# Fitting a helical minibinder to H0018 of bacteriophage VT1-Sakai

How do you get a helix to hold on to a surface made of strands and loops? That was the problem at this site on H0018, a protein of bacteriophage VT1-Sakai. Nonpolar side chains lay beside a lysine and stretches of polar backbone, and any binder had to compete with water for this mixed surface.

The target sequence was: MPTINQVQLVAPIAMTGSDAQYYVAPALTAAKIGRAVFTNTDTSAHTLTMNITTNGTSAAANRLISARTLAPGESYVSPELAGQVIPAGSDLRGLSATSVTIAVSGITIV

The starting minibinder, 81 residues long, was: SSSASSLNVDVDDPNNTRQDWMRILKVFMDEIEENAESMSEEMGSDVSEAFQEFLDALARDDAADLRRYGRELVALFDQLQ

Backbone model:
Amino acid sequence: MPTINQVQLVAPIAMTGSDAQYYVAPALTAAKIGRAVFTNTDTSAHTLTMNITTNGTSAAANRLISARTLAPGESYVSPELAGQVIPAGSDLRGLSATSVTIAVSGITIV
Amino acid sequence: SSSASSLNVDVDDPNNTRQDWMRILKVFMDEIEENAESMSEEMGSDVSEAFQEFLDALARDDAADLRRYGRELVALFDQLQ
């Protein structure tokens, strides 16, 4: 039987200030993003860049959000990431300031 | 259901790109999500096995295995109709 889990793909955590991996789908597992939320907790604007990669390399060819401005205090629910599939071995990568919190929920199918 | 256009996937197209296979994968995931509770134990086991092989083939970018296990999944989902 296929196993479907409703999960936090990324539990709420501050981003790192540089490009980083936030989720990698395990072997024999595919994930589908339900909702991805980014919250700028700072009093300054920050940008958000998000990629889904097959090789661990963020590049224009795999970019879903490109330097989108998050206003001070903004919580952004990403229409770009909703419904995206992350197959086994692929990853979710992101670049934003350490004052930006990422939270991603969805399902996995094993 | 009307979203059964999920059976409107072309696993045999020799020009399928990775993006095409990713779209097909999403269709398979949506079918599994929609039908998991109504599958027999045997059907569910066959779907799970073929799905895992399809995911492995996608990770290896193996076109022959993608077609093989994609066909198997389509055939299994057709039995649910």
């Amino acid at each position: 039987m296929p196993t479907i889990n409703q999960v936090q793909l990324v539990a709420p955590i501050a981003m790192t200030g540089s490009d980083a991996q936030y989720y990698v789908a395990p072997a024999l597992t595919a994930a589908k993003i339900g909702r991805a939320v980014f919250t700028n907790t700072d009093t300054s604007a920050h940008t958000l860049t998000m990629n889904i990669t097959t090789n661990g390399t963020s590049a224009a060819a795999n970019r879903l959000i490109s330097a989108r401005t998050l206003a001070p205090g903004e919580s952004y629910v990403s229409p770009e990431l909703a419904g995206q599939v992350i197959p086994a071995g692929s990853d979710l990568r992101g670049l934003s300031a350490t004052s930006v919190t990422i939270a991603v929920s969805g399902i996995t199918i094993v | 259901s009307s979203s059964a256009s999920s059976l409107n996937v072309d696993v045999d197209d020799p020009n399928n790109t990775r993006q095409d296979w990713m779209r097909i994968l999403k269709v398979f995931m949506d079918e599994i999500e929609e039908n998991a509770e109504s599958m027999s134990e045997e059907m569910g086991s066959d779907v799970s096995e073929a799905f895992q092989e399809f995911l492995d083939a996608l990770a290896r970018d193996d076109a022959a295995d993608l077609r093989r296990y994609g066909r198997e999944l389509v055939a299994l989902f057709d039995q649910l109709q």

All structures and changes in binding were computed, and none was checked by experiment.

Let's get our bearings. On the binder's first helix, M22, L25, K26 and M29 gathered around target V85, I32 lay against target P2, I4 and I109, and D30 and E33 formed salt bridges with target K32. The second helix ran from target M1 toward L28 and P87. A script chose the replacements, and each trial was compared with the best design so far, which I'll call the parent.

## Trial 1: L25→Q, K26→E, Q52→D and A59→G

Together, L25→Q, K26→E, Q52→D and A59→G were predicted to impair binding severely. Binder L25 had rested on target V85 and P87, and binder K26 on target G83 and V85, while the other two were peripheral. The variant could not be placed reliably. Added polarity near target V85 was a plausible cause, but no replacement was isolated.

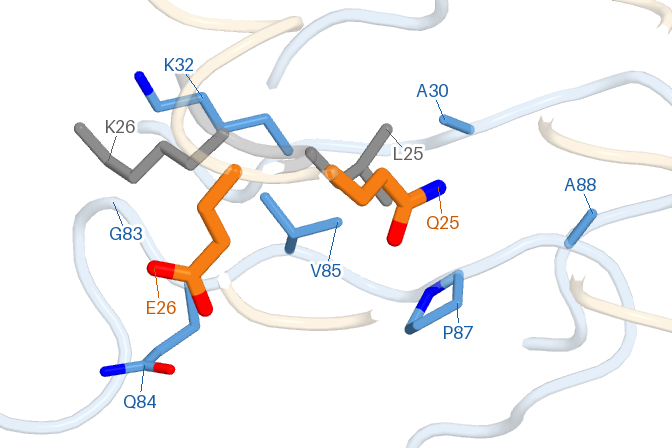
L25→Q and K26→E are shown with old side chains gray, new ones orange, and target residues, including G83, V85 and P87, blue. The close-ups each come from a single predicted structure, whose polar contacts are dashed; the text goes by what most predictions agree on, which may be fewer bonds.

## Trial 2: S5→D

S5→D left predicted binding about the same. Neither serine nor aspartate at this binder loop position kept contact with the target, and the parent stayed.

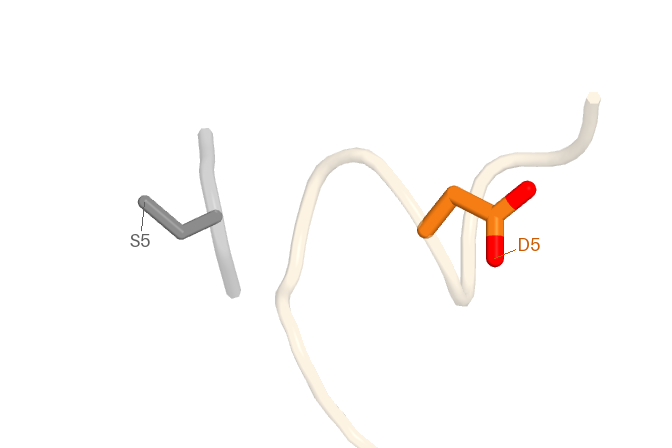
S5→D is shown with the old binder laid onto the new pose and no target residue near enough to draw.

## Trial 3: K26→S

With K26→S, affinity was expected to hold steady. The lysine had leaned on target G83 and V85, whereas serine hydrogen-bonded to target K32. Binder L25 gained contact with target A30, but binder E33 lost its salt bridge. Gains and losses may have cancelled, and the serine was not kept.

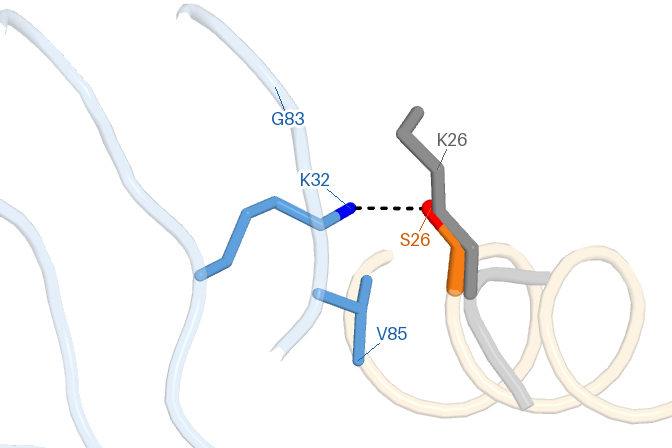
K26→S is shown beside target K32, G83 and V85.

## Trial 4: M22→I, M29→Y, E33→L and G44→V

The combination of M22→I, M29→Y, E33→L and G44→V was far less likely to bind, by the model. Consider where binder M29 had been: among target A30, A31, V85 and I109. A rigid tyrosine may not have fitted where flexible methionine did, and leucine could not reproduce binder E33's salt bridge. Without a dependable structure, though, all four remained suspects.

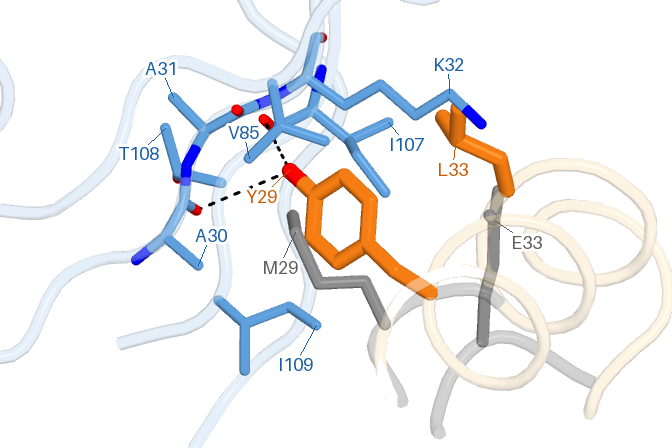
M29→Y and E33→L are shown with target residues including A30, K32, V85 and I109.

## Trial 5: A59→S

A59→S made no appreciable difference to predicted binding and was set aside. At this edge of the binder's second helix, serine only grazed target A88, just as alanine had.

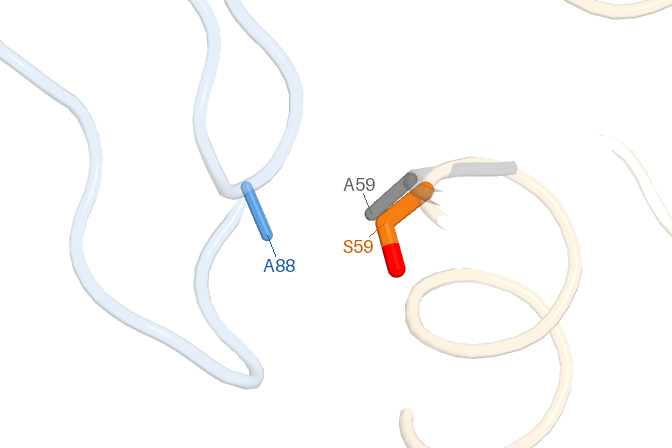
A59→S is shown next to target A88.

## Trial 6: A59→Q

A59→Q was expected to enhance affinity. Where alanine had brushed target A88, glutamine brushed both A88 and G89. Its longer, polar side chain may have suited this target loop, although such light contacts explained little. This design became the parent.

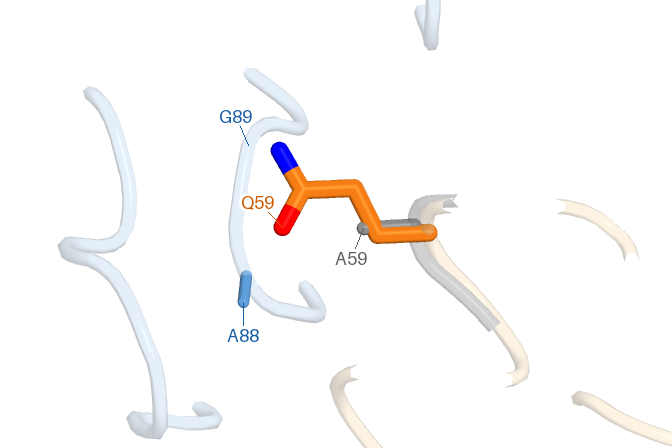
A59→Q is shown with target A88 and G89.

## Trial 7: M29→D, I32→V, F51→Y and L55→V

M29→D, I32→V, F51→Y and L55→V were expected to reduce affinity sharply. Binder M29, I32 and F51 had converged on target I109, while binder L55 covered target L28, T29 and A30. No trustworthy complex emerged. Burying a charge is costly and shorter side chains can leave gaps, so several replacements could have contributed.

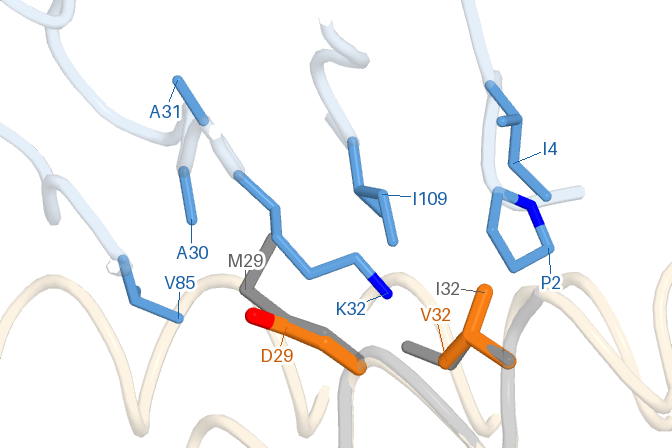
M29→D and I32→V are shown with the variant laid onto the parent's pose, near target P2, I4, V85 and I109.

## Trial 8: L25→D

On its own, L25→D made the design much less likely to bind, by the model. The leucine, on the first helix, had sat against target V85, and the variant found no convincing placement. Here we can blame a single replacement. The likely reason was that aspartate would have to shed water against a valine that offered its charge nothing in return.

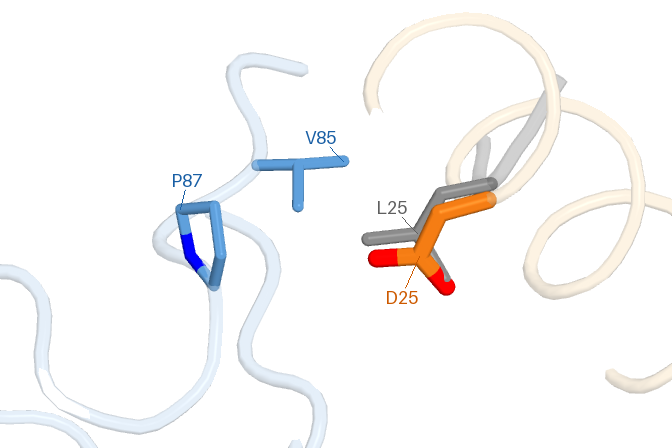
L25→D is shown facing target V85 and P87.

## Trial 9: L25→Q, E33→M, F51→Y and L55→Y

The set L25→Q, E33→M, F51→Y and L55→Y was predicted to impair binding greatly. It put an amide where leucine had met target V85, removed an acid paired with target K32, and enlarged side chains that had faced target I109 and A30. The resulting complex was too uncertain to tell us which mattered.

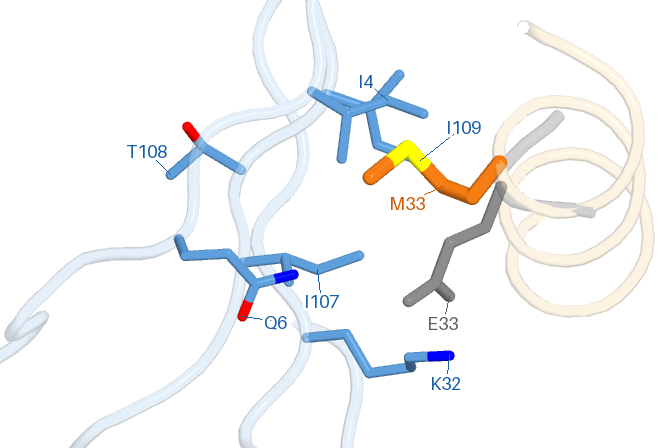
E33→M is shown with the variant laid onto the parent's pose, near target I4, K32 and I107.

## Trial 10: A36→H

A36→H left the design about as likely to bind, by the model. Alanine, on the first helix, had only skimmed target M1 and I4. Histidine settled against I4, and binder G44 gained a backbone hydrogen bond with target M1. Notice that added contact brought no evident benefit, so the parent stood.

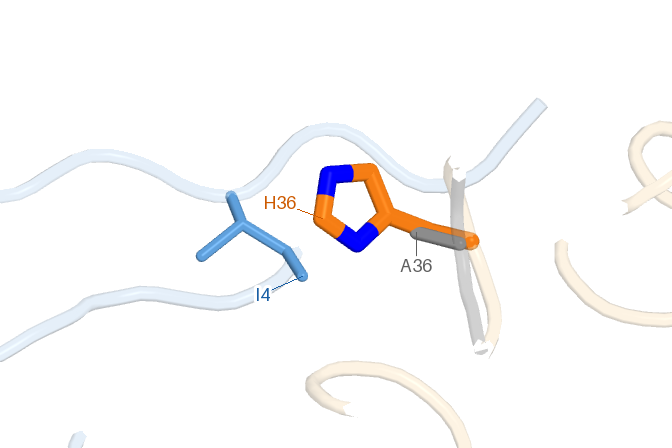
A36→H is shown beside target I4.

## Trial 11: D30→S, A36→L, S45→E and L55→A

Expected affinity was essentially unchanged by D30→S, A36→L, S45→E and L55→A. Binder S30 gave up the salt bridge to target K32, and binder A55 kept target L28 but lost T29 and A30. Meanwhile, binder L36 engaged target M1, P2 and I4, and binder E45 stayed marginal. These shifts may have offset one another, and none was carried forward.

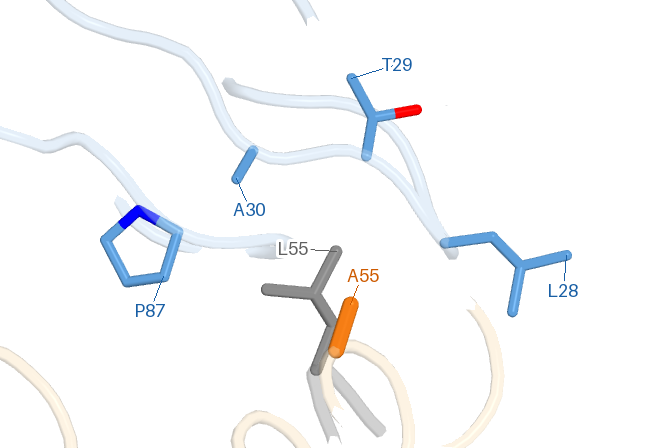
L55→A is shown with target L28, T29, A30 and P87.

## Trial 12: G44→N

G44→N was predicted to impair binding. Glycine, on the second helix, had lain lightly against target M1 and P2, and asparagine pressed more closely on both. Why would more contact hurt? Perhaps a side chain here crowded the target's amino terminus, or its amide lost water without finding a partner.

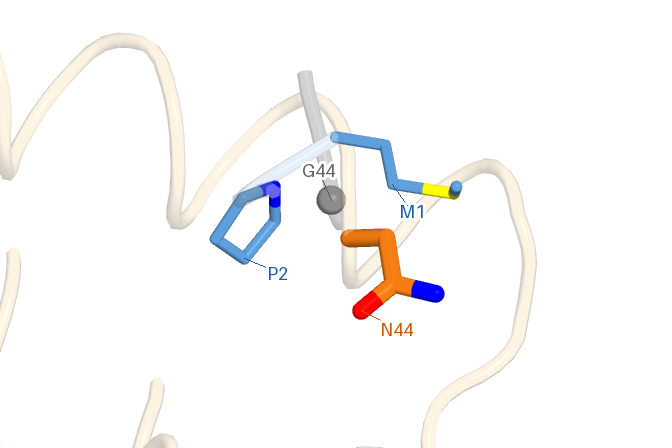
G44→N is shown against target M1 and P2.

## Trial 13: D65→G

D65→G was predicted to be neutral and was not retained. The position lay on the binder's third helix, with no lasting target contact before or after.

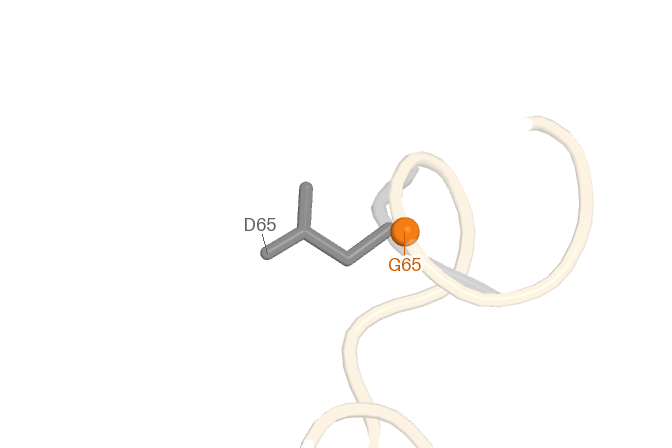
D65→G is shown with no target residue close enough to draw.

## Trial 14: L25→A, K26→A, E41→D and F51→M

A large reduction in affinity was expected from L25→A, K26→A, E41→D and F51→M. Binder L25 and K26 had covered target V85, binder F51 had met target I109, and binder E41 had scarcely reached target M1. Lost nonpolar surface was a reasonable explanation, but there was no credible bound arrangement to inspect.

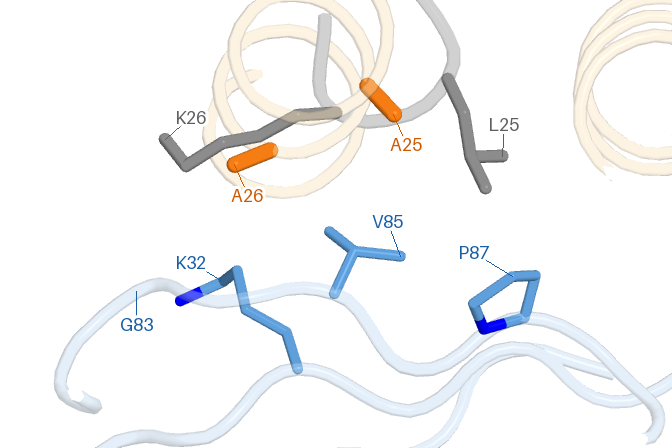
K26→A and L25→A are shown with target K32, G83, V85 and P87.

## Trial 15: A36→H, M43→I, S48→K and L55→H

Together, A36→H, M43→I, S48→K and L55→H were predicted to improve binding. Binder H36 lay more firmly than alanine against target M1 and I4 and hydrogen-bonded to the backbone of target P2. Binder H55 left target L28, kept T29 and A30, and reached P87 and A88, hydrogen-bonding to the latter's backbone. Binder K48 preserved serine's contacts with target M1 and P2, while binder position 43 stayed off the interface. The backbone bond between binder G44 and target M1 also appeared.

Histidine can both cover surface and hydrogen-bond, which may have suited these loops. But remember that A36→H alone had been neutral, so the credit belonged to the set. All four entered the new parent.

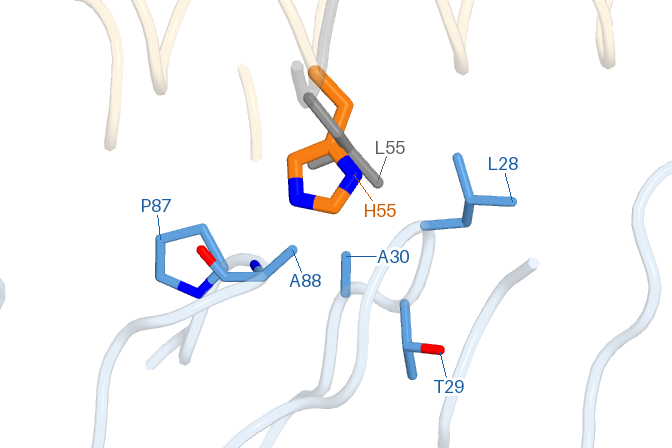
L55→H is shown among target L28, T29, A30, P87 and A88.

## Trial 16: D56→V

With D56→V, the design was less likely to bind, by the model. Aspartate, on the second helix, had made no persistent target contact. Valine grazed target L28, and binder M29 gained contact with target K32. These contacts did not explain the loss.

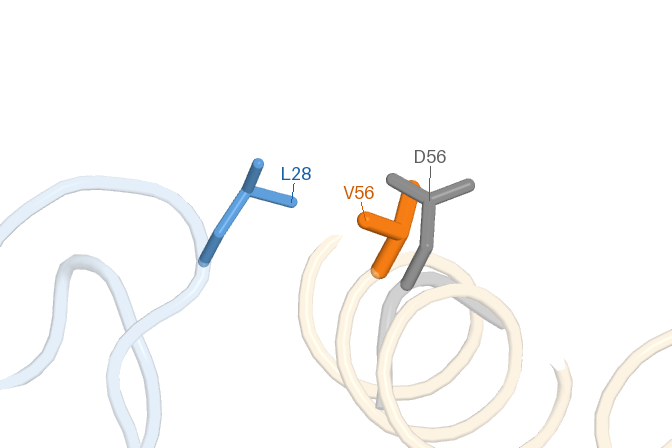
D56→V is shown near target L28.

## Trial 17: S45→D

S45→D was expected to leave affinity much as it was. Serine, on the second helix, had just reached target M1, and aspartate hydrogen-bonded to its backbone. That bond may only have repaid the cost of displacing water, and the parent remained.

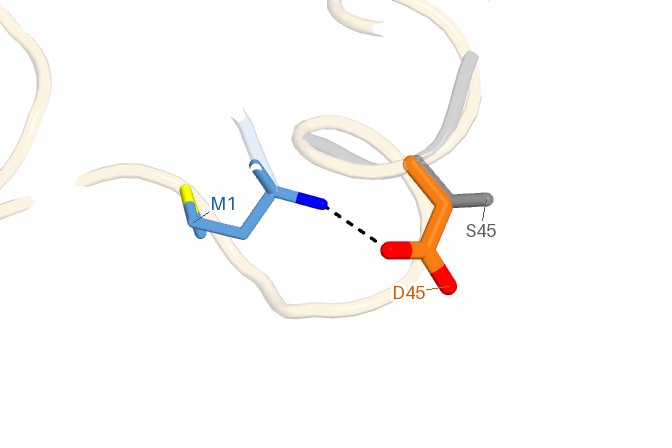
S45→D is shown beside target M1.

## The final design: A36→H, M43→I, S48→K, L55→H and A59→Q

The best design came from trial 15, carried the glutamine from trial 6, and was predicted to bind better than the start, in a confidently modelled complex.

Its sequence was: SSSASSLNVDVDDPNNTRQDWMRILKVFMDEIEENHESMSEEIGSDVKEAFQEFHDALQRDDAADLRRYGRELVALFDQLQ

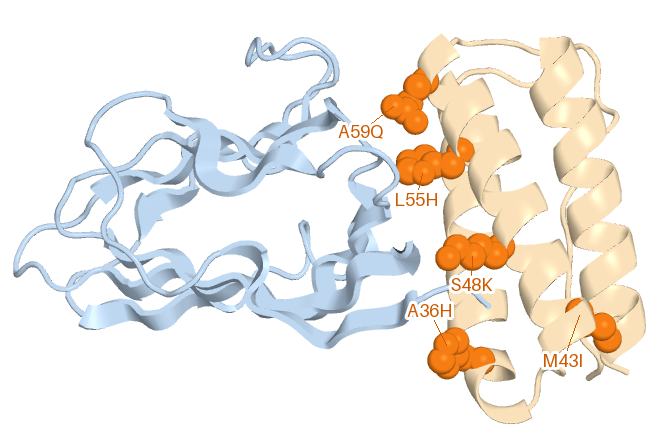
The final complex is shown with the target pale blue, the binder pale orange, and side chains that differ from the start as orange spheres.

So what did this target want? The predictions favored a nonpolar core, with binder M22, L25, M29 and L58 over the target's V85 and P87 patch, and binder M29, I32 and F51 around target I109. The evidence was clearest for binder L25, since M22, M29, I32 and F51 changed only in groups and L58 never did. Binder acids D30 and E33 complemented target K32, although designs lacking either salt bridge could hold level.

At the rim, the predictions favored glutamine at binder position 59, and histidines that reached target backbone from binder positions 36 and 55, as part of a set with I43 and K48. They argued against aspartate at binder position 25, asparagine in place of G44, valine in place of D56, and sets of replacements that shrank core side chains or made them more polar. The favored binder kept its core nonpolar and met the surrounding loops with polar side chains.